User: The target is a phage tail assembly chaperone from the Klebsiella/Raoultella group.

Target sequence: MRNQARIWPEGESFTYEVLIPTSEGPLPVEVTYVVPAFEVVVALWQNKEHEKTYPLFRQFIQGWSLEDKLTDNVFKAFLRAYPGTANKIMHGWQDICKAHLRKMSIFLLCRARPLTESEGRC

Starting minibinder sequence: NPRPSARDLLQFAQLAFRFVAIRKFHREFFGGDEDEEEEDEEILALIFSIIRDLLKDDSISPEEREEVLRFLAKIRSAL

Structure prediction before any mutation:
Amino acid sequence: MRNQARIWPEGESFTYEVLIPTSEGPLPVEVTYVVPAFEVVVALWQNKEHEKTYPLFRQFIQGWSLEDKLTDNVFKAFLRAYPGTANKIMHGWQDICKAHLRKMSIFLLCRARPLTESEGRC
Amino acid sequence: NPRPSARDLLQFAQLAFRFVAIRKFHREFFGGDEDEEEEDEEILALIFSIIRDLLKDDSISPEEREEVLRFLAKIRSAL
């Protein structure tokens, strides 16, 4: 009810439409994203073998508007059939997250830094 | 227009780290943009600045301080 501006808790989901490039033109797909556990984020940061990123990538996504059930095998097959998919999905997550961060940063920048510095140093 | 609480600042830093980590992963997977990499370095610096300010703040509760220390430990284990 109050404080809808606070950060998404782990496990919260949201949807965003991405346009998957196909030979017949862009295919609109609504992707259901999830805020990943912090441990998943740390694992992504540390991962040096790109072919092992797939299970971690799957942790961002809980669903999609396609009729096929979103399973690991279906998702892998889809990524191979449509090579632009992973990029579009990652951009969608970043766009939503950046918009939310921008809203929060305006609040924080207006009030936090000068008062903290003044109280701490002067 | 109230001042941000320690919890608000910590929640912002946690989301900011998620954003930077996912964007770094995306750059490594698909190639990167130098402007994004520079921006991410600035966001990381802001995250550490927030952590430092919270740890210097004598008014936060022991629970809040422990949450900040756990977050710092997790970030440092990643870097």

All structures and binding effects discussed here are computed, not measured. What does Leu15Phe + Ile22Ser do in the binder?

Advisor: It is predicted to improve binding and becomes the best design so far. In helix 1, Phe15 keeps leucine's contacts, including target Trp8, His100 and Leu101, perhaps filling that space better. Ser22 trades hydrophobic packing for hydrogen bonds to target Trp93 and, through its backbone, Gln94. Either mutation could be responsible.

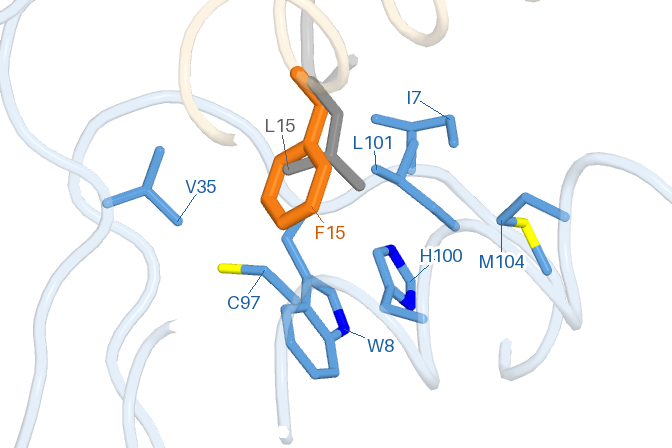
Leu15Phe, old side chain gray and new orange, with target residues including Trp8, His100 and Leu101 in blue. These views use one predicted model apiece and draw its polar contacts as dashes; the text goes by what most predictions agree on, which may be fewer bonds.

User: What about Phe19Tyr + Phe30Ser?

Advisor: Predicted affinity is about the same, so neither is kept. In helix 1, Tyr19 covers the same target residues as phenylalanine. Ser30 gives up most packing against target Ala86 and Asn87, suggesting that contact is dispensable here.

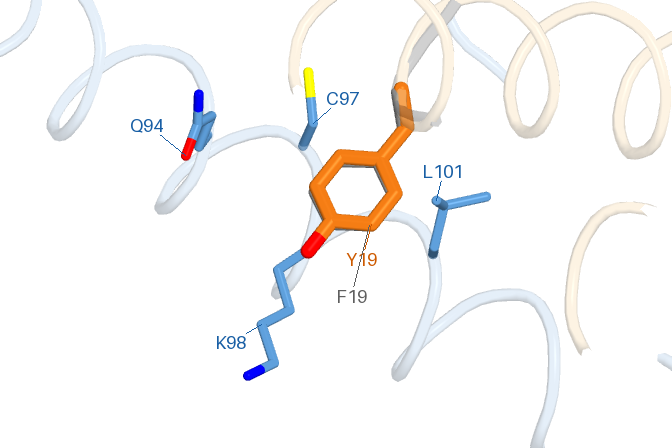
Phe19Tyr beside target Gln94, Cys97, Lys98 and Leu101.

User: And Phe19Glu + Leu44Tyr?

Advisor: This variant underperforms severely in silico and is dropped. It cannot be placed reliably on the target, so contacts offer no explanation. Putting a charge where Phe19 meets target Cys97 and Leu101 may be costly, but binder Tyr44, in helix 2, could also contribute.

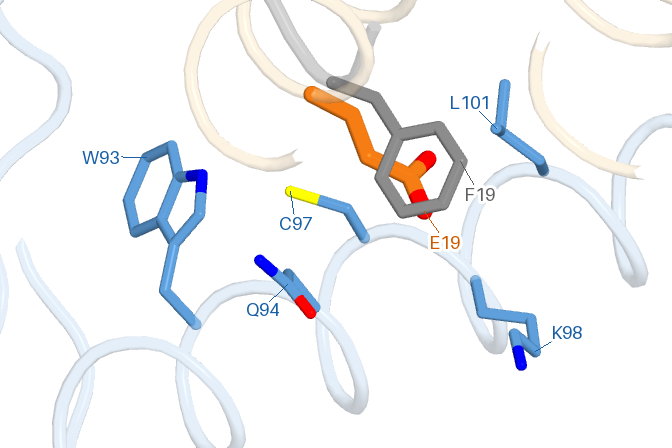
Phe19Glu with target Gln94, Cys97, Lys98 and Leu101.

User: How does Lys74Val + Ala78Lys fare?

Advisor: Predicted binding hardly changes, and the best design so far stands. In helix 3, Val74 loses a salt bridge to target Glu39 but adds packing against Val42, possibly an even trade. Binder Lys78 still lies against target Trp45.

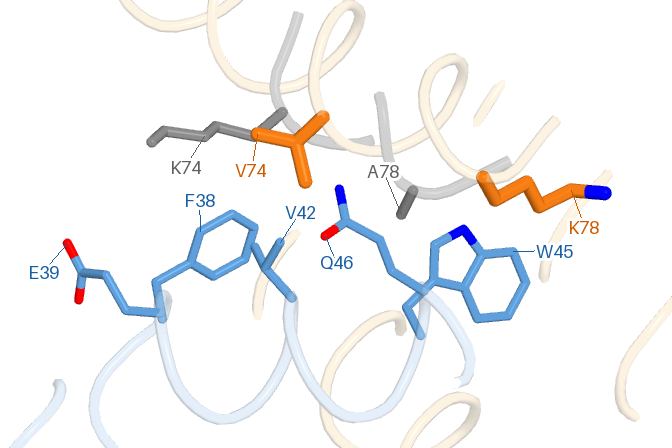
Lys74Val + Ala78Lys near target Phe38, Glu39, Val42 and Trp45.

User: What happens with Phe19Leu + Phe25Trp?

Advisor: Predicted affinity is higher, and both carry forward. Trp25, in helix 1, retains contact with target Leu44, Thr53 and Met90, reaches Phe57, and hydrogen-bonds to Thr53, which a phenylalanine ring cannot do. The smaller Leu19 keeps target Gln94 and Lys98. The indole may explain the gain, though its effect is not isolated.

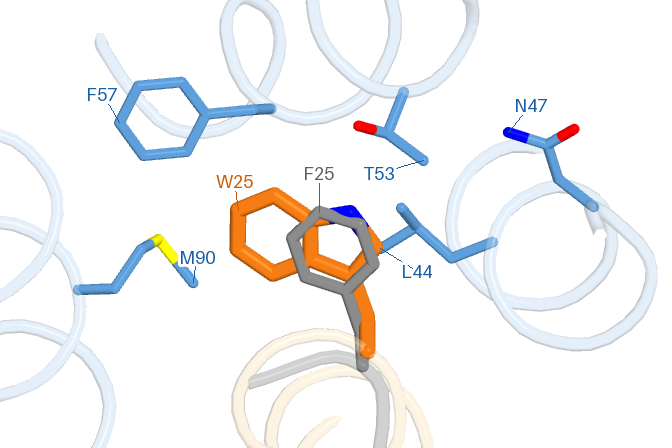
Phe25Trp among target Leu44, Thr53, Phe57 and Met90.

User: And His26Thr + Ala78Val?

Advisor: The pair is expected to help and joins the best design so far. Thr26, in helix 1, hydrogen-bonds to target Gln94 instead of Asn87, staying against Met90 and His91. Val78 extends its packing from target Trp45 to Gln46. Either could improve the fit.

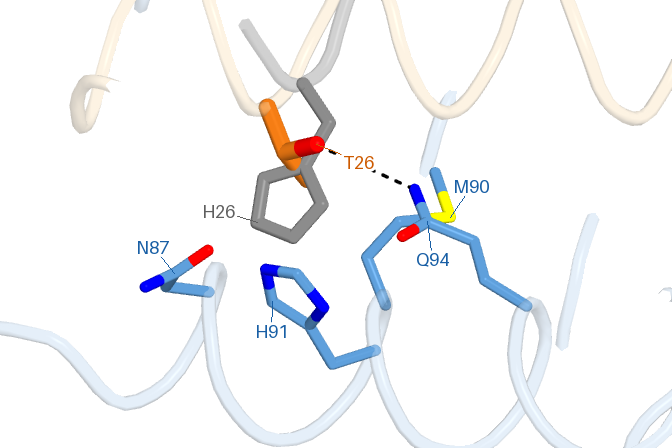
His26Thr with target Asn87, Met90, His91 and Gln94.

User: What does Phe15Gly + Lys74Ala do?

Advisor: It is predicted to impair binding greatly and is discarded. Gly15 abandons target Trp8, Cys97 and His100, and glycine tends to destabilize helices. Ala74 loses the salt bridge and most packing against target Phe38. Since losing that bridge is tolerated with valine, position 15 is the likelier cause.

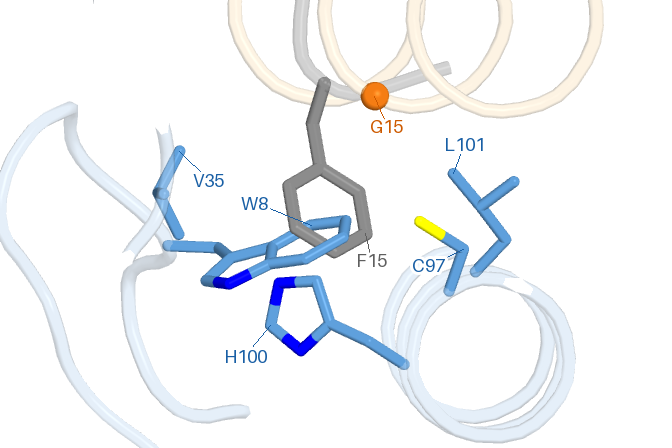
Phe15Gly facing target Trp8, Cys97, His100 and Leu101.

User: How about Arg23Thr + Leu79Tyr?

Advisor: Predicted affinity is lower, so neither stays. Thr23, in helix 1, removes a positive charge near target Lys98, while the terminal Tyr79 still touches target Trp45. Those contacts do not explain the decline, though packing lost elsewhere, against target Met90, His50 and Phe38, might.

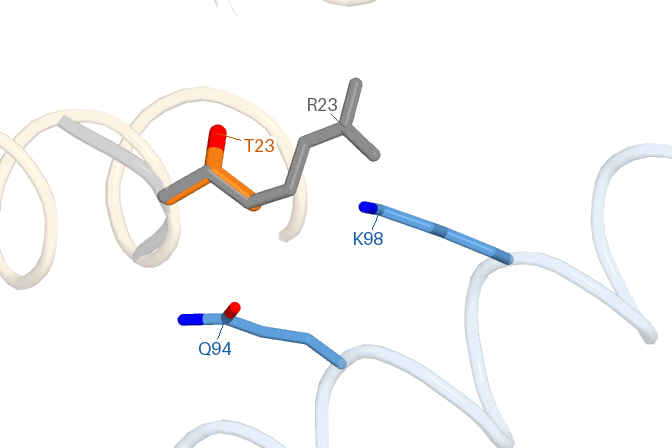
Arg23Thr near target Gln94 and Lys98.

User: And Gln14Val + Glu28Trp?

Advisor: This helix 1 pair underperforms in silico and is set aside. Val14 still meets target Phe38, and Trp28 gains packing against target Lys48. However, binder Trp25 loses target His50, so the added bulk may disturb its neighbors.

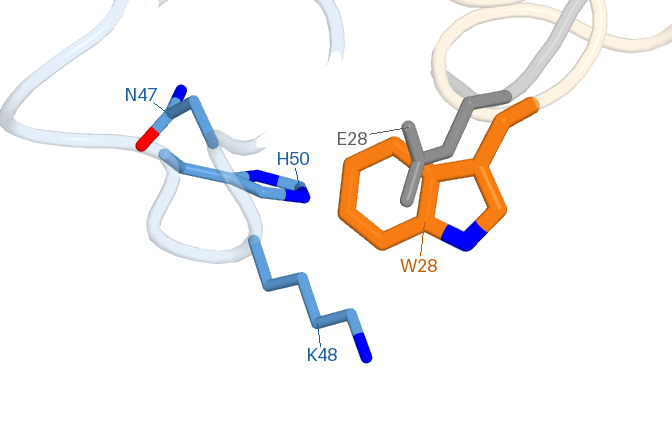
Glu28Trp beside target Asn47, Lys48 and His50.

User: What comes of Pro2Val + Arg18Lys?

Advisor: It is expected to be a weaker binder and is not kept. In the opening loop, Val2 touches target Ala112 but loses a backbone hydrogen bond to Arg111. Lys18, in helix 1, reproduces arginine's contacts, including the hydrogen bond to the backbone of target Pro36. The cause remains unresolved.

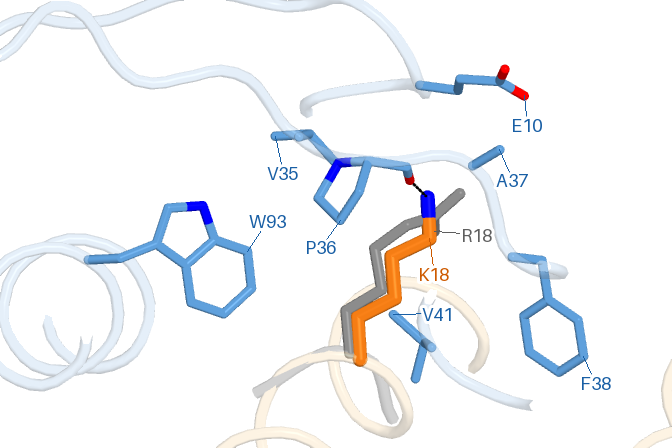
Arg18Lys with target Val35, Pro36, Phe38 and Val41.

User: And Phe15Ile + Phe29Tyr?

Advisor: Together they are expected to hurt, so both are dropped. Ile15 reaches the same target residues as phenylalanine, though its branched shape may fit less well. Tyr29, in helix 1, adds hydrogen bonds to the target backbone from Lys48 to His50, a reminder that extra bonds need not raise predicted affinity.

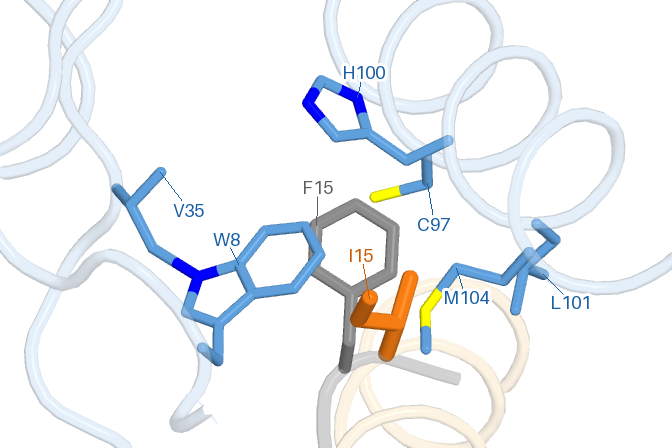
Phe15Ile among target Trp8, Cys97, His100 and Leu101.

User: What about Pro2Gln + Ala16Met?

Advisor: This variant is predicted to impair binding and is discarded. Gln2 loses the backbone hydrogen bond to target Arg111 and finds no lasting partner. Met16, in helix 1, adds bulk yet touches only target Leu101, as alanine does. Binder Glu39 also loses its salt bridge to target Lys98.

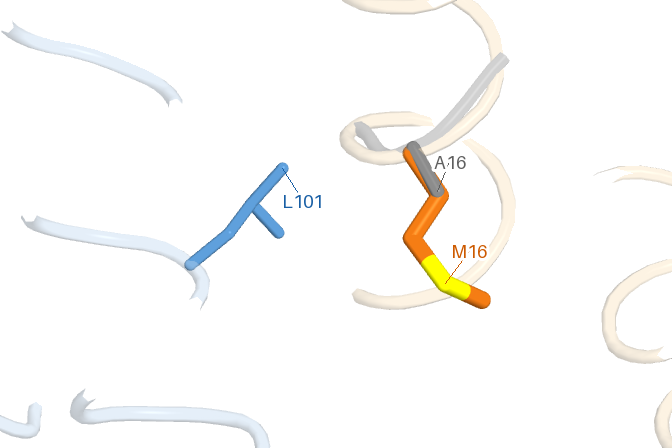
Ala16Met beside target Leu101.

User: How does Phe17Leu + Phe30Met do?

Advisor: It underperforms in silico, so both phenylalanines stay. Leu17, in helix 1, keeps target Phe38 and Trp45 but loses Val41, while Met30 loses target His50. Aromatic rings may span these surfaces better.

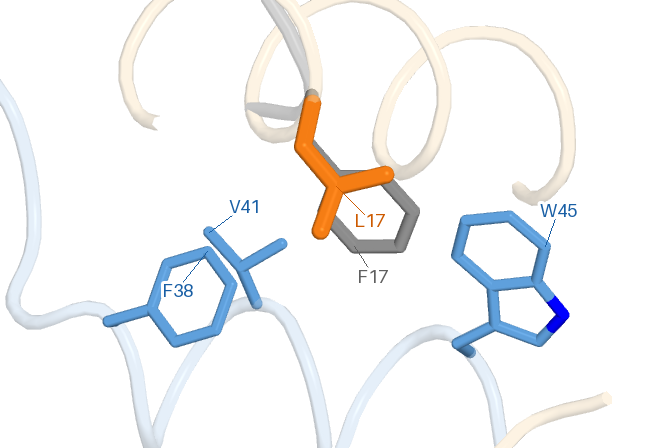
Phe17Leu with target Phe38, Val41 and Trp45.

User: And Phe15Trp + Glu36Leu?

Advisor: Predicted affinity is lower, and neither carries forward. Trp15 reaches target Pro9, Trp93 and Met104 but leaves Trp8, and binder Arg18 and Ser22 lose hydrogen bonds, which suggests crowding. Binder position 36, in helix 2, has no persistent target contact either way, though it could affect the fold.

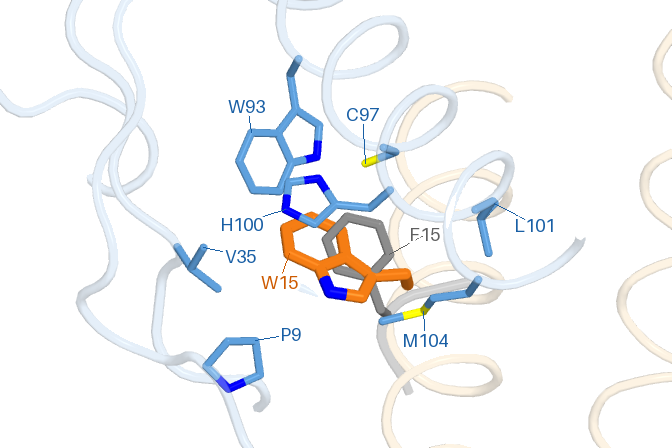
Phe15Trp among target Pro9, Trp93, His100 and Met104.

User: What does Phe12Met + Trp25Val do?

Advisor: It performs about equally in silico, leaving the best design so far unchanged. Met12, in helix 1, exchanges target Ile7 and Leu101 for Leu109. Val25 keeps target Leu44 and Phe57, while binder Phe29 and Phe30 pick up target Thr53. They may compensate, so tryptophan appears replaceable.

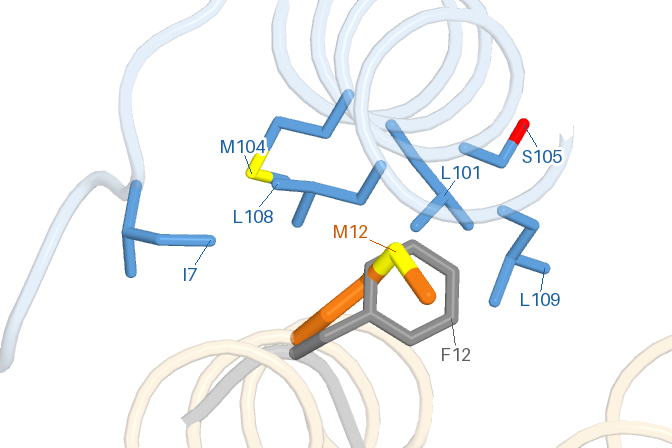
Phe12Met near target Met104, Ser105, Leu108 and Leu109.

User: And Lys24His + Lys74Gln?

Advisor: This variant outperforms in silico and becomes the best design so far. His24, in helix 1, adds a hydrogen bond to target Trp45 and removes likely repulsion from Lys48. Gln74 keeps target Phe38 without the salt bridge. The contacts point toward His24, but the mutations are not separated.

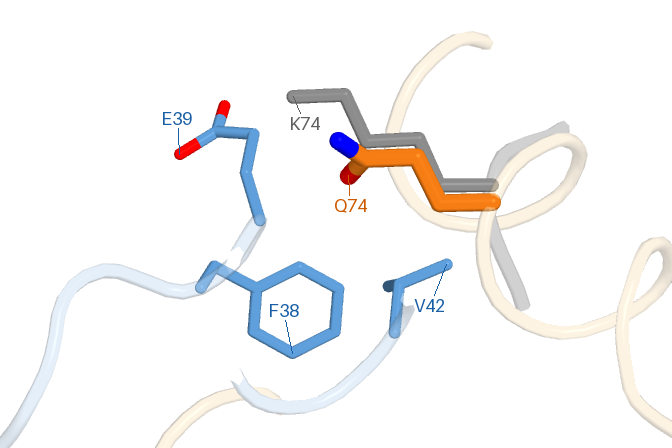
Lys74Gln beside target Phe38, Glu39 and Val42.

User: What about Ala16Met + Phe30His?

Advisor: The pair is expected to hurt and is not adopted. His30 hydrogen-bonds to target His50 but loses Ala86. Met16 again gains no partner beyond target Leu101, and binder Ser22 loses its hydrogen bond to target Gln94. Both variants containing Met16 underperform, hinting at limited room there.

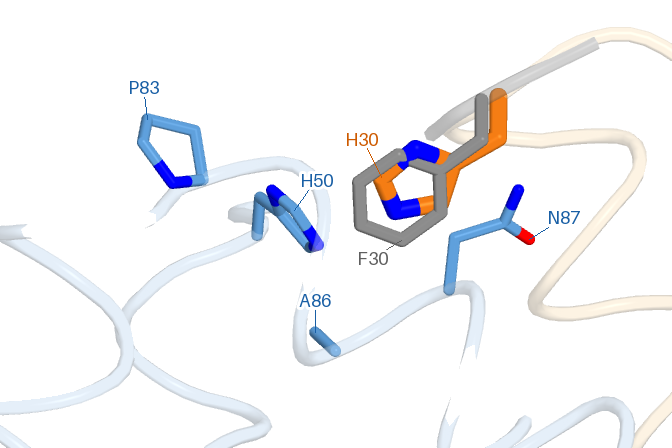
Phe30His with target His50, Pro83, Ala86 and Asn87.

User: Which design is best overall?

Advisor: The one carrying Leu15Phe + Phe19Leu + Ile22Ser + Lys24His + Phe25Trp + His26Thr + Lys74Gln + Ala78Val. It is expected to be a far stronger binder than the starting design, and its interface is modelled with confidence.

Its sequence: NPRPSARDLLQFAQFAFRLVASRHWTREFFGGDEDEEEEDEEILALIFSIIRDLLKDDSISPEEREEVLRFLAQIRSVL

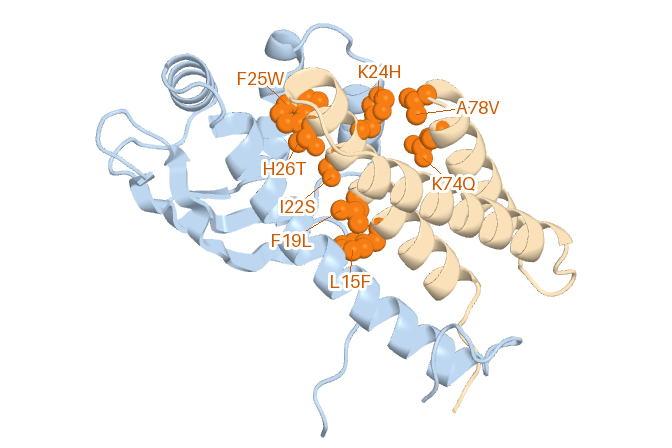
The final complex, target pale blue and binder pale orange, with side chains changed from the start as orange spheres.

User: What does this target want from a binder?

Advisor: The predictions favor a largely hydrophobic face on helix 1, although paired mutations make each preference an inference. Position 15 does best with phenylalanine, against target Trp8, Cys97, His100 and Leu101. Binder Phe17 spans target Phe38, Val41 and Trp45, while binder Arg18 bonds to the target backbone. Positions 12, 19 and 25 accept hydrophobic side chains of varied size.

Among these, the predictions favor compact hydrogen-bonding residues: binder Ser22 and Thr26 toward target Gln94, and binder His24 toward target Trp45. Binder Val78 adds packing from helix 3, and Pro2 seems worth keeping, whereas the salt bridge from position 74 appears optional.

They disfavor glycine, isoleucine or tryptophan at binder position 15, extra bulk at 16 and, possibly, a negative charge at 19.